# Fitting a minibinder to a LAGLIDADG homing endonuclease

The target is a homing endonuclease LAGLIDADG domain-containing protein from the Parcubacteria group: MKHSSIIMNDVTSPLSEDFIAGLVAGEGSFMWIKQNGTEIPVFQLKMHANERPLFEMIKSKIGLKEKIHEYNHQGRNYVLLLVRKRLVIEQIIIPFFDNRLFGLKKEQFVVWKTHFFELKPYFRYKK

The starting design is a 65-residue minibinder: DPDELYDLDDLLDRLFVLADIIMAEQGRNDDPIVIDAESVRRNEAYIRERLGDRNADRIIAFFEQ

Predicted structure:
Amino acid sequence: MKHSSIIMNDVTSPLSEDFIAGLVAGEGSFMWIKQNGTEIPVFQLKMHANERPLFEMIKSKIGLKEKIHEYNHQGRNYVLLLVRKRLVIEQIIIPFFDNRLFGLKKEQFVVWKTHFFELKPYFRYKK
Amino acid sequence: DPDELYDLDDLLDRLFVLADIIMAEQGRNDDPIVIDAESVRRNEAYIRERLGDRNADRIIAFFEQ
């Protein structure tokens, strides 16, 4: 009987939280937009557009509603997920990544989180 | 005619996409993206080309306030 130990099945469904944290450690960013002396927090994930289904799975797993943007640059298509709403960052992004990031990305996240709580609220859009 | 007015939040997301493209074209992928009044004015023509004049006016007003 032939056995191949090379490939396992194993597609995990649902997507694991540790997988998301690892992906963000490699592909994600915690950043700022400056506006009139204040700063708007941004969580970003950017990958090749073929990863749109993965982005939809991530959004579903952690409860994000933000649009996935698709754009072309130099013949490659990319997908971009941006989170800039203060409530979403405070209630979803920060709690999810606390204690799940390591190395340089943890350092980026911790500085970003600390600064986030030092800032005043800012206008995001009118309703 | 730009009848496609975006709400401000969606417009800022689209501006971030443009900023990301600009940084990549300049070989500045490792630099933090900073969007402020100066960078918006510097790239105004590109923003108008990609998003239309009405949306560009709203972006400029947002960063100039």
């Amino acid at each position: 009987m032939k056995h191949s130990s090379i490939i396992m099945n194993d597609v995990t469904s649902p997507l694991s939280e540790d997988f998301i944290a690892g992906l963000v450690a490699g592909e994600g960013s915690f950043m700022w937009i400056k506006q009139n002396g204040t700063e708007i927090p941004v969580f970003q994930l950017k990958m090749h557009a073929n990863e749109r289904p993965l982005f939809e799975m991530i959004k579903s797993k952690i409860g994000l509603k933000e649009k996935i943007h698709e754009y072309n640059h130099q013949g490659r298509n990319y997908v971009l997920l941006l989170v800039r709403k203060r409530l979403v960052i405070e209630q979803i992004i920060i709690p999810f990544f606390d204690n799940r990031l390591f190395g340089l990305k943890k350092e980026q996240f911790v500085v970003w989180k600390t600064h986030f709580f030092e800032l005043k609220p800012y206008f995001r859009y009118k309703k | 005619d730009p009848d496609e007015l975006y709400d401000l939040d969606d417009l800022l997301d689209r501006l971030f996409v443009l900023a990301d493209i600009i940084m990549a074209e300049q070989g500045r992928n490792d630099d933090p993206i900073v969007i402020d009044a100066e960078s918006v004015r510097r790239n105004e023509a590109y923003i108008r080309e990609r998003l239309g004049d009405r949306n560009a006016d709203r972006i400029i007003a947002f960063f100039e306030q």

The site lies mostly on the target's β-strands. A largely nonpolar patch of Met31, Ile33, Ile40, Val42 and Leu82 is accompanied by basic Lys46, Lys67 and Arg84 and the rings of His69, Tyr71 and His73. The binder's first helix presents Phe16 to the patch and aspartates to the basic residues. Its strand pairs with the backbone of target Lys34, and its third helix meets target Gln35.

All structures and effects on binding described here are computed, and none comes from an experiment. Each variant is made from the best design so far, called the incumbent, and all mutations are in the binder.

## 1. Ile35Asp

Ile35Asp scores below the starting design, which remains the incumbent. Ile35, in the binder's strand, makes a backbone hydrogen bond with target Lys34, whereas the variant cannot be placed reliably on the target. Aspartate is a poor strand former, so it may undermine this pairing even though the bond uses no side-chain atoms.

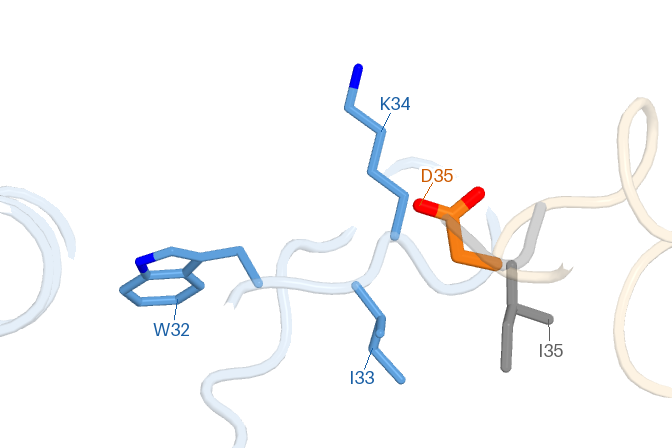
Ile35Asp, with the old side chain in gray, the new one in orange, and target Trp32, Ile33 and Lys34 in blue. These views use one predicted model apiece and draw its polar contacts as dashes; the text counts only contacts that most of the models share.

## 2. Val17Gly

The Val17Gly variant scores below the incumbent and is dropped. Valine in the first helix rests against target His69 and Tyr71; with glycine, the binding mode becomes uncertain. Glycine has no side chain and makes the backbone more flexible, which probably unsettles the helix.

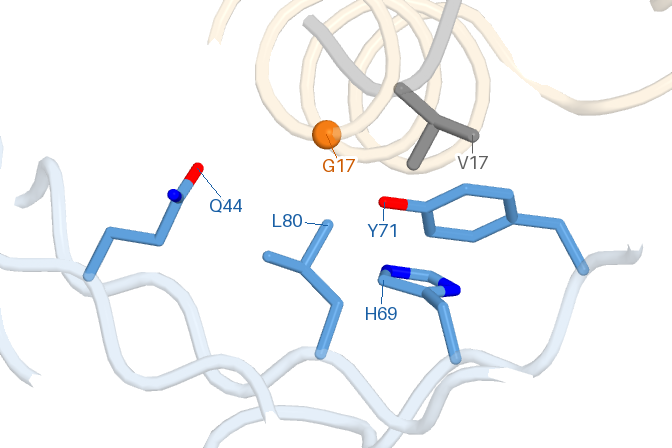
Val17Gly beside target Gln44, His69, Tyr71 and Leu80.

## 3. Gln65Ser

Gln65Ser scores about level with the incumbent and is not kept. This terminal residue retains its backbone hydrogen bond to target Asn36, and serine adds a hydrogen bond to target Gln35. At a mobile chain end, such a bond may do little more than replace one to water.

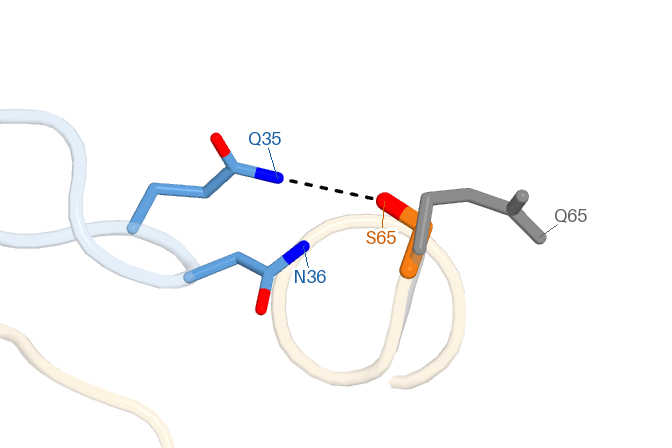
Gln65Ser beside target Gln35 and Asn36.

## 4. Asp9Phe

With Asp9Phe, the design scores below the incumbent, so aspartate stays. In the first helix, Asp9 engages target Arg84 through a salt bridge and a backbone hydrogen bond. The variant has no dependable placement to inspect, but a bulky, uncharged ring is plausibly a poor substitute beside this arginine.

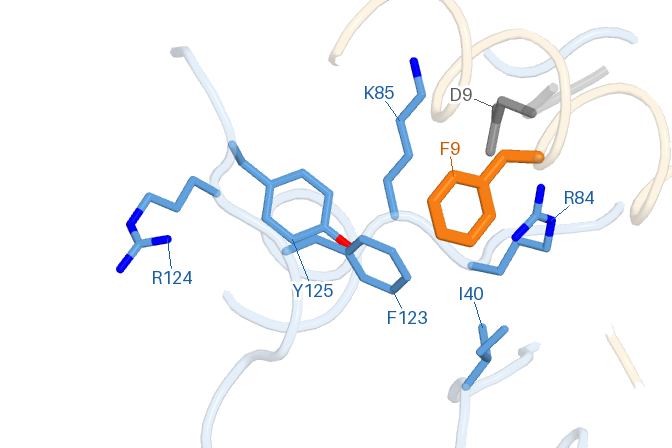
Asp9Phe with target residues including Ile40, Arg84 and Lys85.

## 5. Asp9Thr and Val17Glu

Together, Asp9Thr and Val17Glu score roughly the same as the incumbent, and neither is adopted. The binder sits differently. Residue 9 leaves target Arg84 to lie against Met31 and Ile33 and hydrogen-bond to Gln44, while residue 17 exchanges target His69 and Tyr71 for a salt bridge to Arg84. Both arrangements give that arginine an acidic partner, which may help explain the tie.

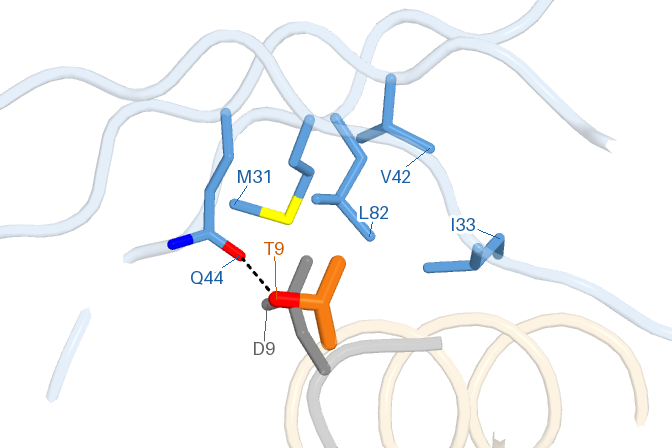
Asp9Thr near target Met31, Ile33 and Gln44, with the old binder overlaid on the new pose.

## 6. Phe63Leu

Phe63Leu leaves the score essentially unchanged and is set aside. In the third helix, phenylalanine lies against target Ile33 and Gln35; leucine instead makes a backbone hydrogen bond with target Asn36. The ring's packing appears to be replaceable.

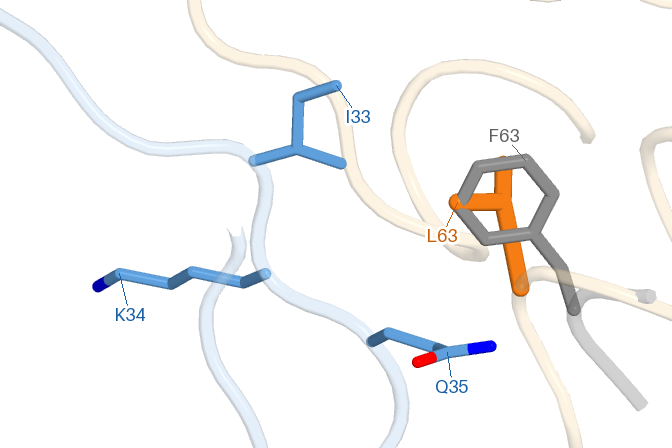
Phe63Leu beside target Ile33, Lys34 and Gln35.

## 7. Phe63Tyr

Phe63Tyr scores above the incumbent and takes its place. Tyrosine, which adds a hydroxyl to the ring, hydrogen-bonds to target Gln35 and lies against Gln35 and Asn36. The pose shifts, and binder Ile33 now meets target Ile33 and pairs with the backbone of target Lys34. Some contacts with target Arg84 and Lys46 disappear, including the salt bridge from binder Asp9. A polar ring among amides and longer strand pairing probably outweigh these losses.

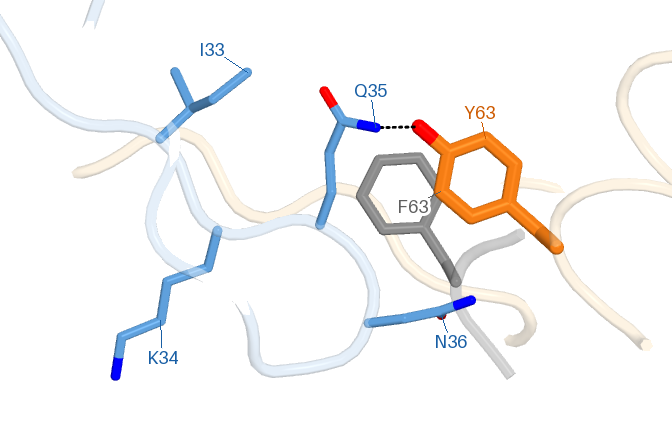
Phe63Tyr with target Ile33, Lys34, Gln35 and Asn36.

## 8. Arg50Asp

Arg50Asp, a charge reversal in the second helix, scores above the incumbent and is carried forward. Direct contacts do not explain this, since arginine only grazes target Asn72 and aspartate only grazes target Tyr71. Elsewhere, binder Asp9 regains its salt bridge to target Arg84, and binder Phe16 trades target Met31 for Ile40 and Arg84. A more negative binder may suit this basic site.

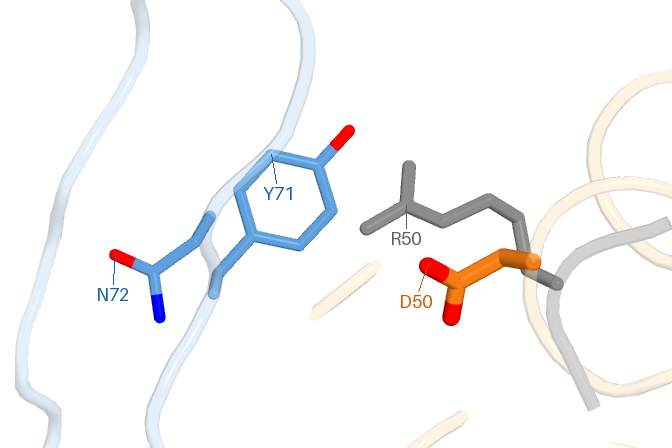
Arg50Asp near target Tyr71 and Asn72.

## 9. Ile21Phe

The Ile21Phe variant scores far below the incumbent and is discarded. Isoleucine in the first helix touches target Tyr71 and Tyr78, while phenylalanine touches Tyr71, His73 and Arg76. Hydrogen bonds are lost between binder Asp20 and target Gln44, and between binder Tyr46 and target Tyr71. The larger ring seems to find room at its neighbours' expense.

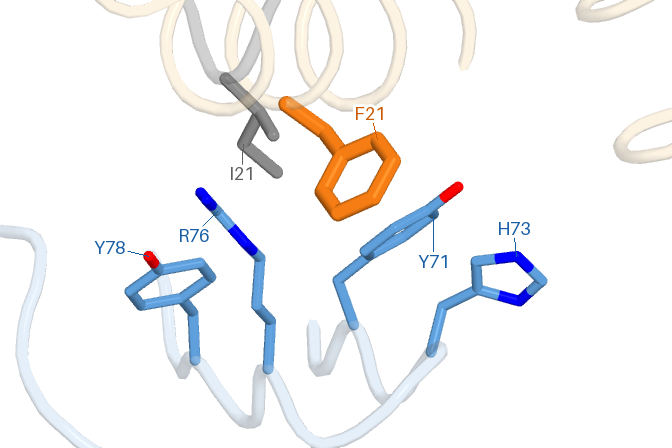
Ile21Phe among target Tyr71, His73, Arg76 and Tyr78.

## 10. Val17Ala and Ile33Arg

Combining Val17Ala with Ile33Arg gives a variant that scores above the incumbent and succeeds it. Alanine keeps valine's contact with target Leu80 but releases His69. Binder Asp10 settles against target Lys67 and His69, and binder Arg14 against target Tyr71, although binder Asp20 loses its salt bridge to target Lys46. In the binder's strand, Arg33 preserves the contacts of isoleucine. Small, helix-favoring alanine may let the helix seat better, but this comparison alone cannot apportion the credit.

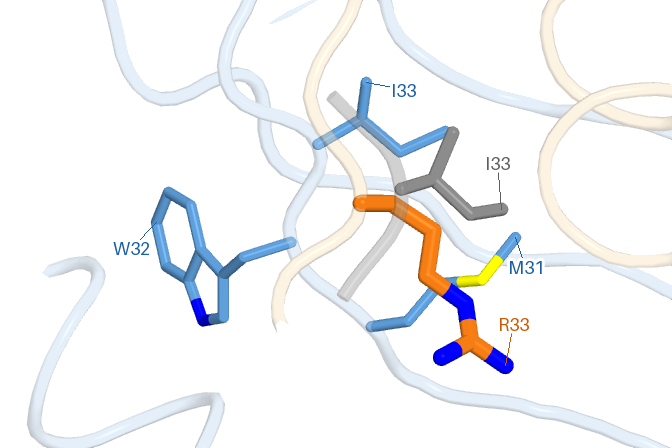
Ile33Arg beside target Met31, Trp32 and Ile33.

## 11. Arg33Ile

The reversion Arg33Ile scores above the incumbent and is adopted. Either residue touches target Ile33 and pairs with target Lys34, so isoleucine's preference for strands may be the difference. Binder Glu25 also gains a hydrogen bond to target His73. The new incumbent differs from variant 8 only by Val17Ala, which isolates that mutation as beneficial.

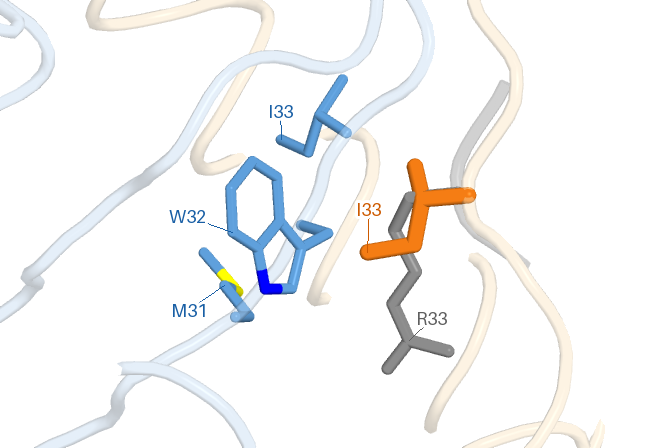
Arg33Ile beside target Met31, Trp32 and Ile33.

## 12. Asp20Gln

Asp20Gln scores below the incumbent, which keeps its aspartate. From the first helix, either side chain touches target Met31 and hydrogen-bonds to Gln44, but neutral glutamine cannot form the salt bridge that the incumbent makes with target Lys46. The missing charge is the likeliest cause, though packing also changes at binder Phe16 and Ala17.

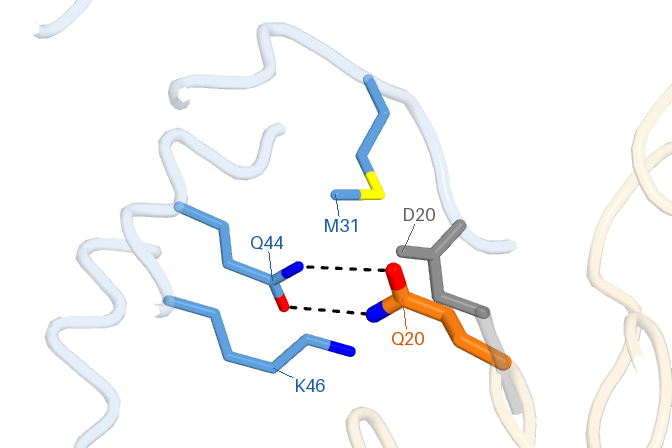
Asp20Gln with target Met31, Gln44 and Lys46.

## 13. Tyr63Leu

With Tyr63Leu, the design scores far below the incumbent and is rejected. Leucine lies against target Ile33 and Gln35, losing tyrosine's hydrogen bond to Gln35 and its contact with Asn36. Binder Phe16 also moves from target Gln35 and Ile40 toward Met31 and Leu82, suggesting that residue 63 influences how the first helix sits.

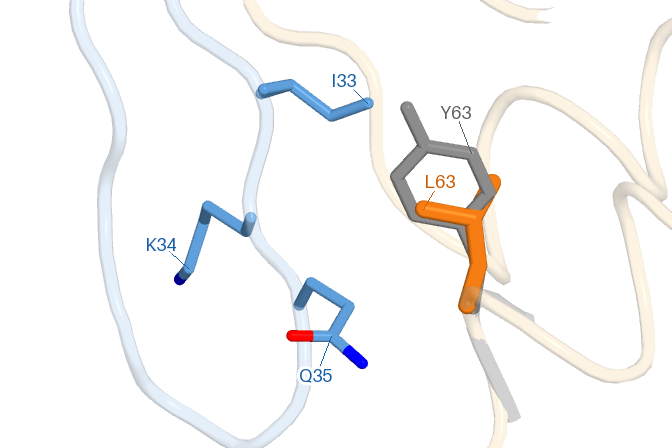
Tyr63Leu near target Ile33, Lys34 and Gln35, with the old binder overlaid on the new pose.

## 14. Pro32Gln

Pro32Gln scores on a par with the incumbent, so proline stays. This loop residue has no persistent contact as proline, whereas glutamine touches target Lys34 and hydrogen-bonds to Glu39. The cost of ordering a more flexible loop and side chain may cancel the gain.

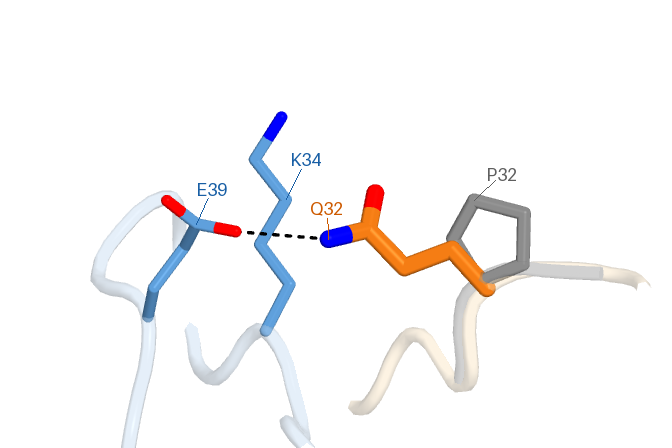
Pro32Gln beside target Lys34 and Glu39.

## 15. Tyr63Phe

Tyr63Phe scores far below the incumbent, and tyrosine is retained. Like leucine, phenylalanine rests on target Ile33 and Gln35 without the hydrogen bond, and binder Phe16 shifts in the same way. Because only the hydroxyl is removed, that group appears to account for tyrosine's advantage, probably through its bond to target Gln35.

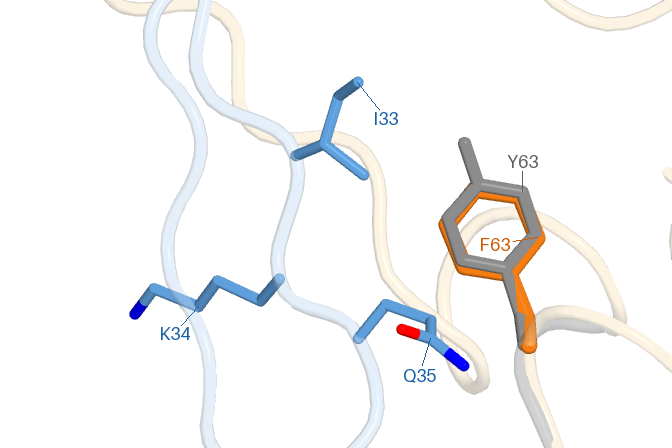
Tyr63Phe near target Ile33, Lys34 and Gln35, with the old binder superimposed on the new pose.

## 16. Glu38Ala and Asp50Arg

The pair Glu38Ala and Asp50Arg, both in the second helix, scores below the incumbent and is not kept. Residue 38 makes no lasting target contact in either form. In the incumbent, Asp50 now rests against target His73 and hydrogen-bonds to it, whereas arginine merely brushes target Asn72 and His73. Losing that bond is a reasonable explanation, and variant 8 also favors aspartate, but Glu38Ala may contribute.

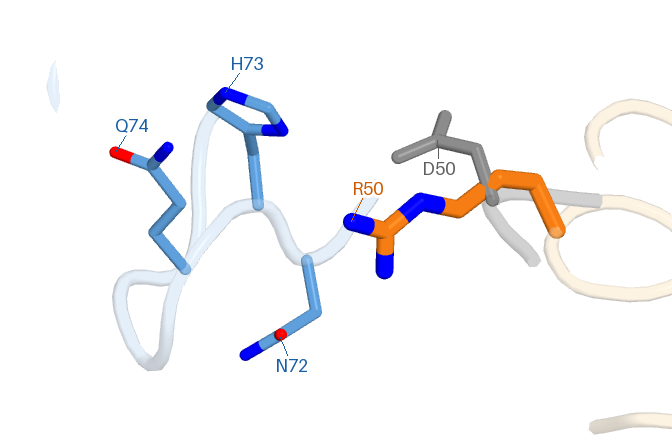
Asp50Arg near target Asn72, His73 and Gln74.

## 17. Phe16Tyr

The Phe16Tyr variant scores far below the incumbent and is dropped. Phenylalanine nestles among target Ile33, Gln35, Ile40, Val42 and Arg84. Tyrosine keeps most of this packing and adds a hydrogen bond to target Gln35, but loses Ile40. Stripping water from a hydroxyl in these largely nonpolar surroundings may cost more than the bond repays.

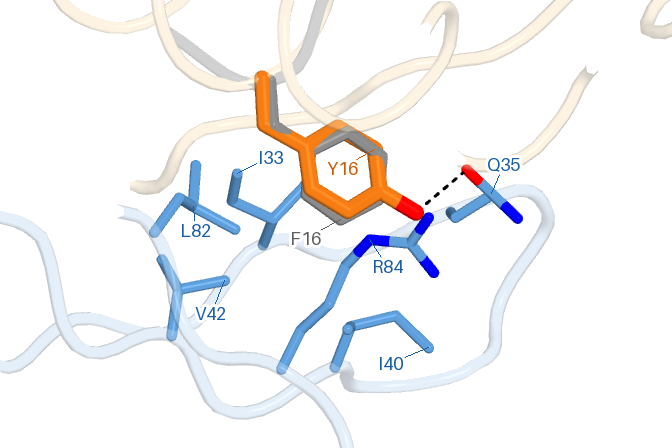
Phe16Tyr among target Ile33, Gln35, Ile40, Val42, Leu82 and Arg84.

## 18. Phe16Met

Phe16Met scores below the incumbent, which stands. Methionine reaches target Ile33, Ile40 and Arg84 but misses Gln35 and Val42. Farther away, target His73 loses its packing with binder Ile21 and its hydrogen bonds to binder Glu25 and Asp50. A flexible nonpolar chain seems to suit the patch chemically while positioning the binder less well than phenylalanine does.

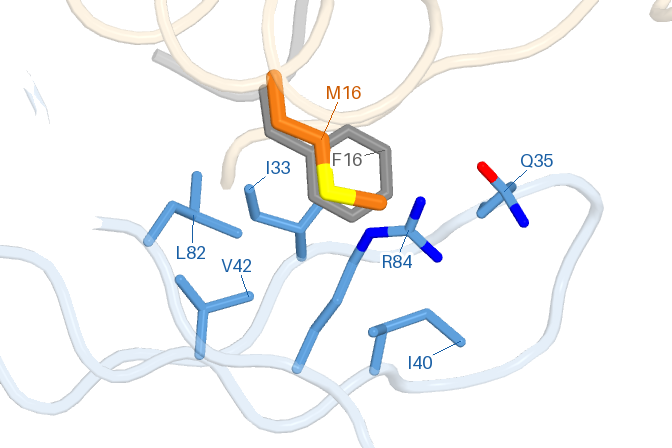
Phe16Met among target Ile33, Gln35, Ile40, Val42, Leu82 and Arg84.

## The resulting design

The best design is variant 11: DPDELYDLDDLLDRLFALADIIMAEQGRNDDPIVIDAESVRRNEAYIREDLGDRNADRIIAFYEQ

It carries Val17Ala, Arg50Asp and Phe63Tyr and scores far above the starting design. Its interface is predicted with confidence.

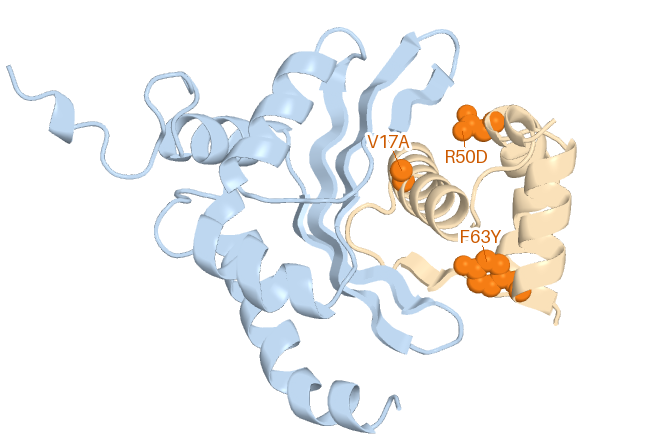
The final complex, with the target in pale blue, the binder in pale orange, and side chains that differ from the start as orange spheres.

## What the target asks of a binder

The predictions favor a first helix with a nonpolar anchor flanked by acids. Binder Phe16 covers target Ile33, Ile40 and Val42. Around it, binder Asp9 and Asp13 pair with target Arg84, Asp10 with target Lys67, and Asp20 with target Lys46, although the roles of Asp10 and Asp13 rest on modelled contacts alone. Alanine is the preferred residue of those tried at binder position 17.

Beside that helix, the predictions favor strand-forming isoleucines at binder positions 33 and 35, paired with the target backbone at Lys34 and Asn36. Position 63 does best with tyrosine, whose hydroxyl can bond to target Gln35. Near target His73, they favor isoleucine at binder position 21 and aspartate at 50.

The changes predicted to weaken binding most are removing the hydroxyl at 63, adding one at 16, and enlarging 21 to phenylalanine. Also disfavored are phenylalanine at 9, methionine at 16, glycine at 17, glutamine at 20, arginine at 33 or 50, and aspartate at 35. Extra hydrogen bonds from loop position 32 or the chain's end bring no clear predicted gain.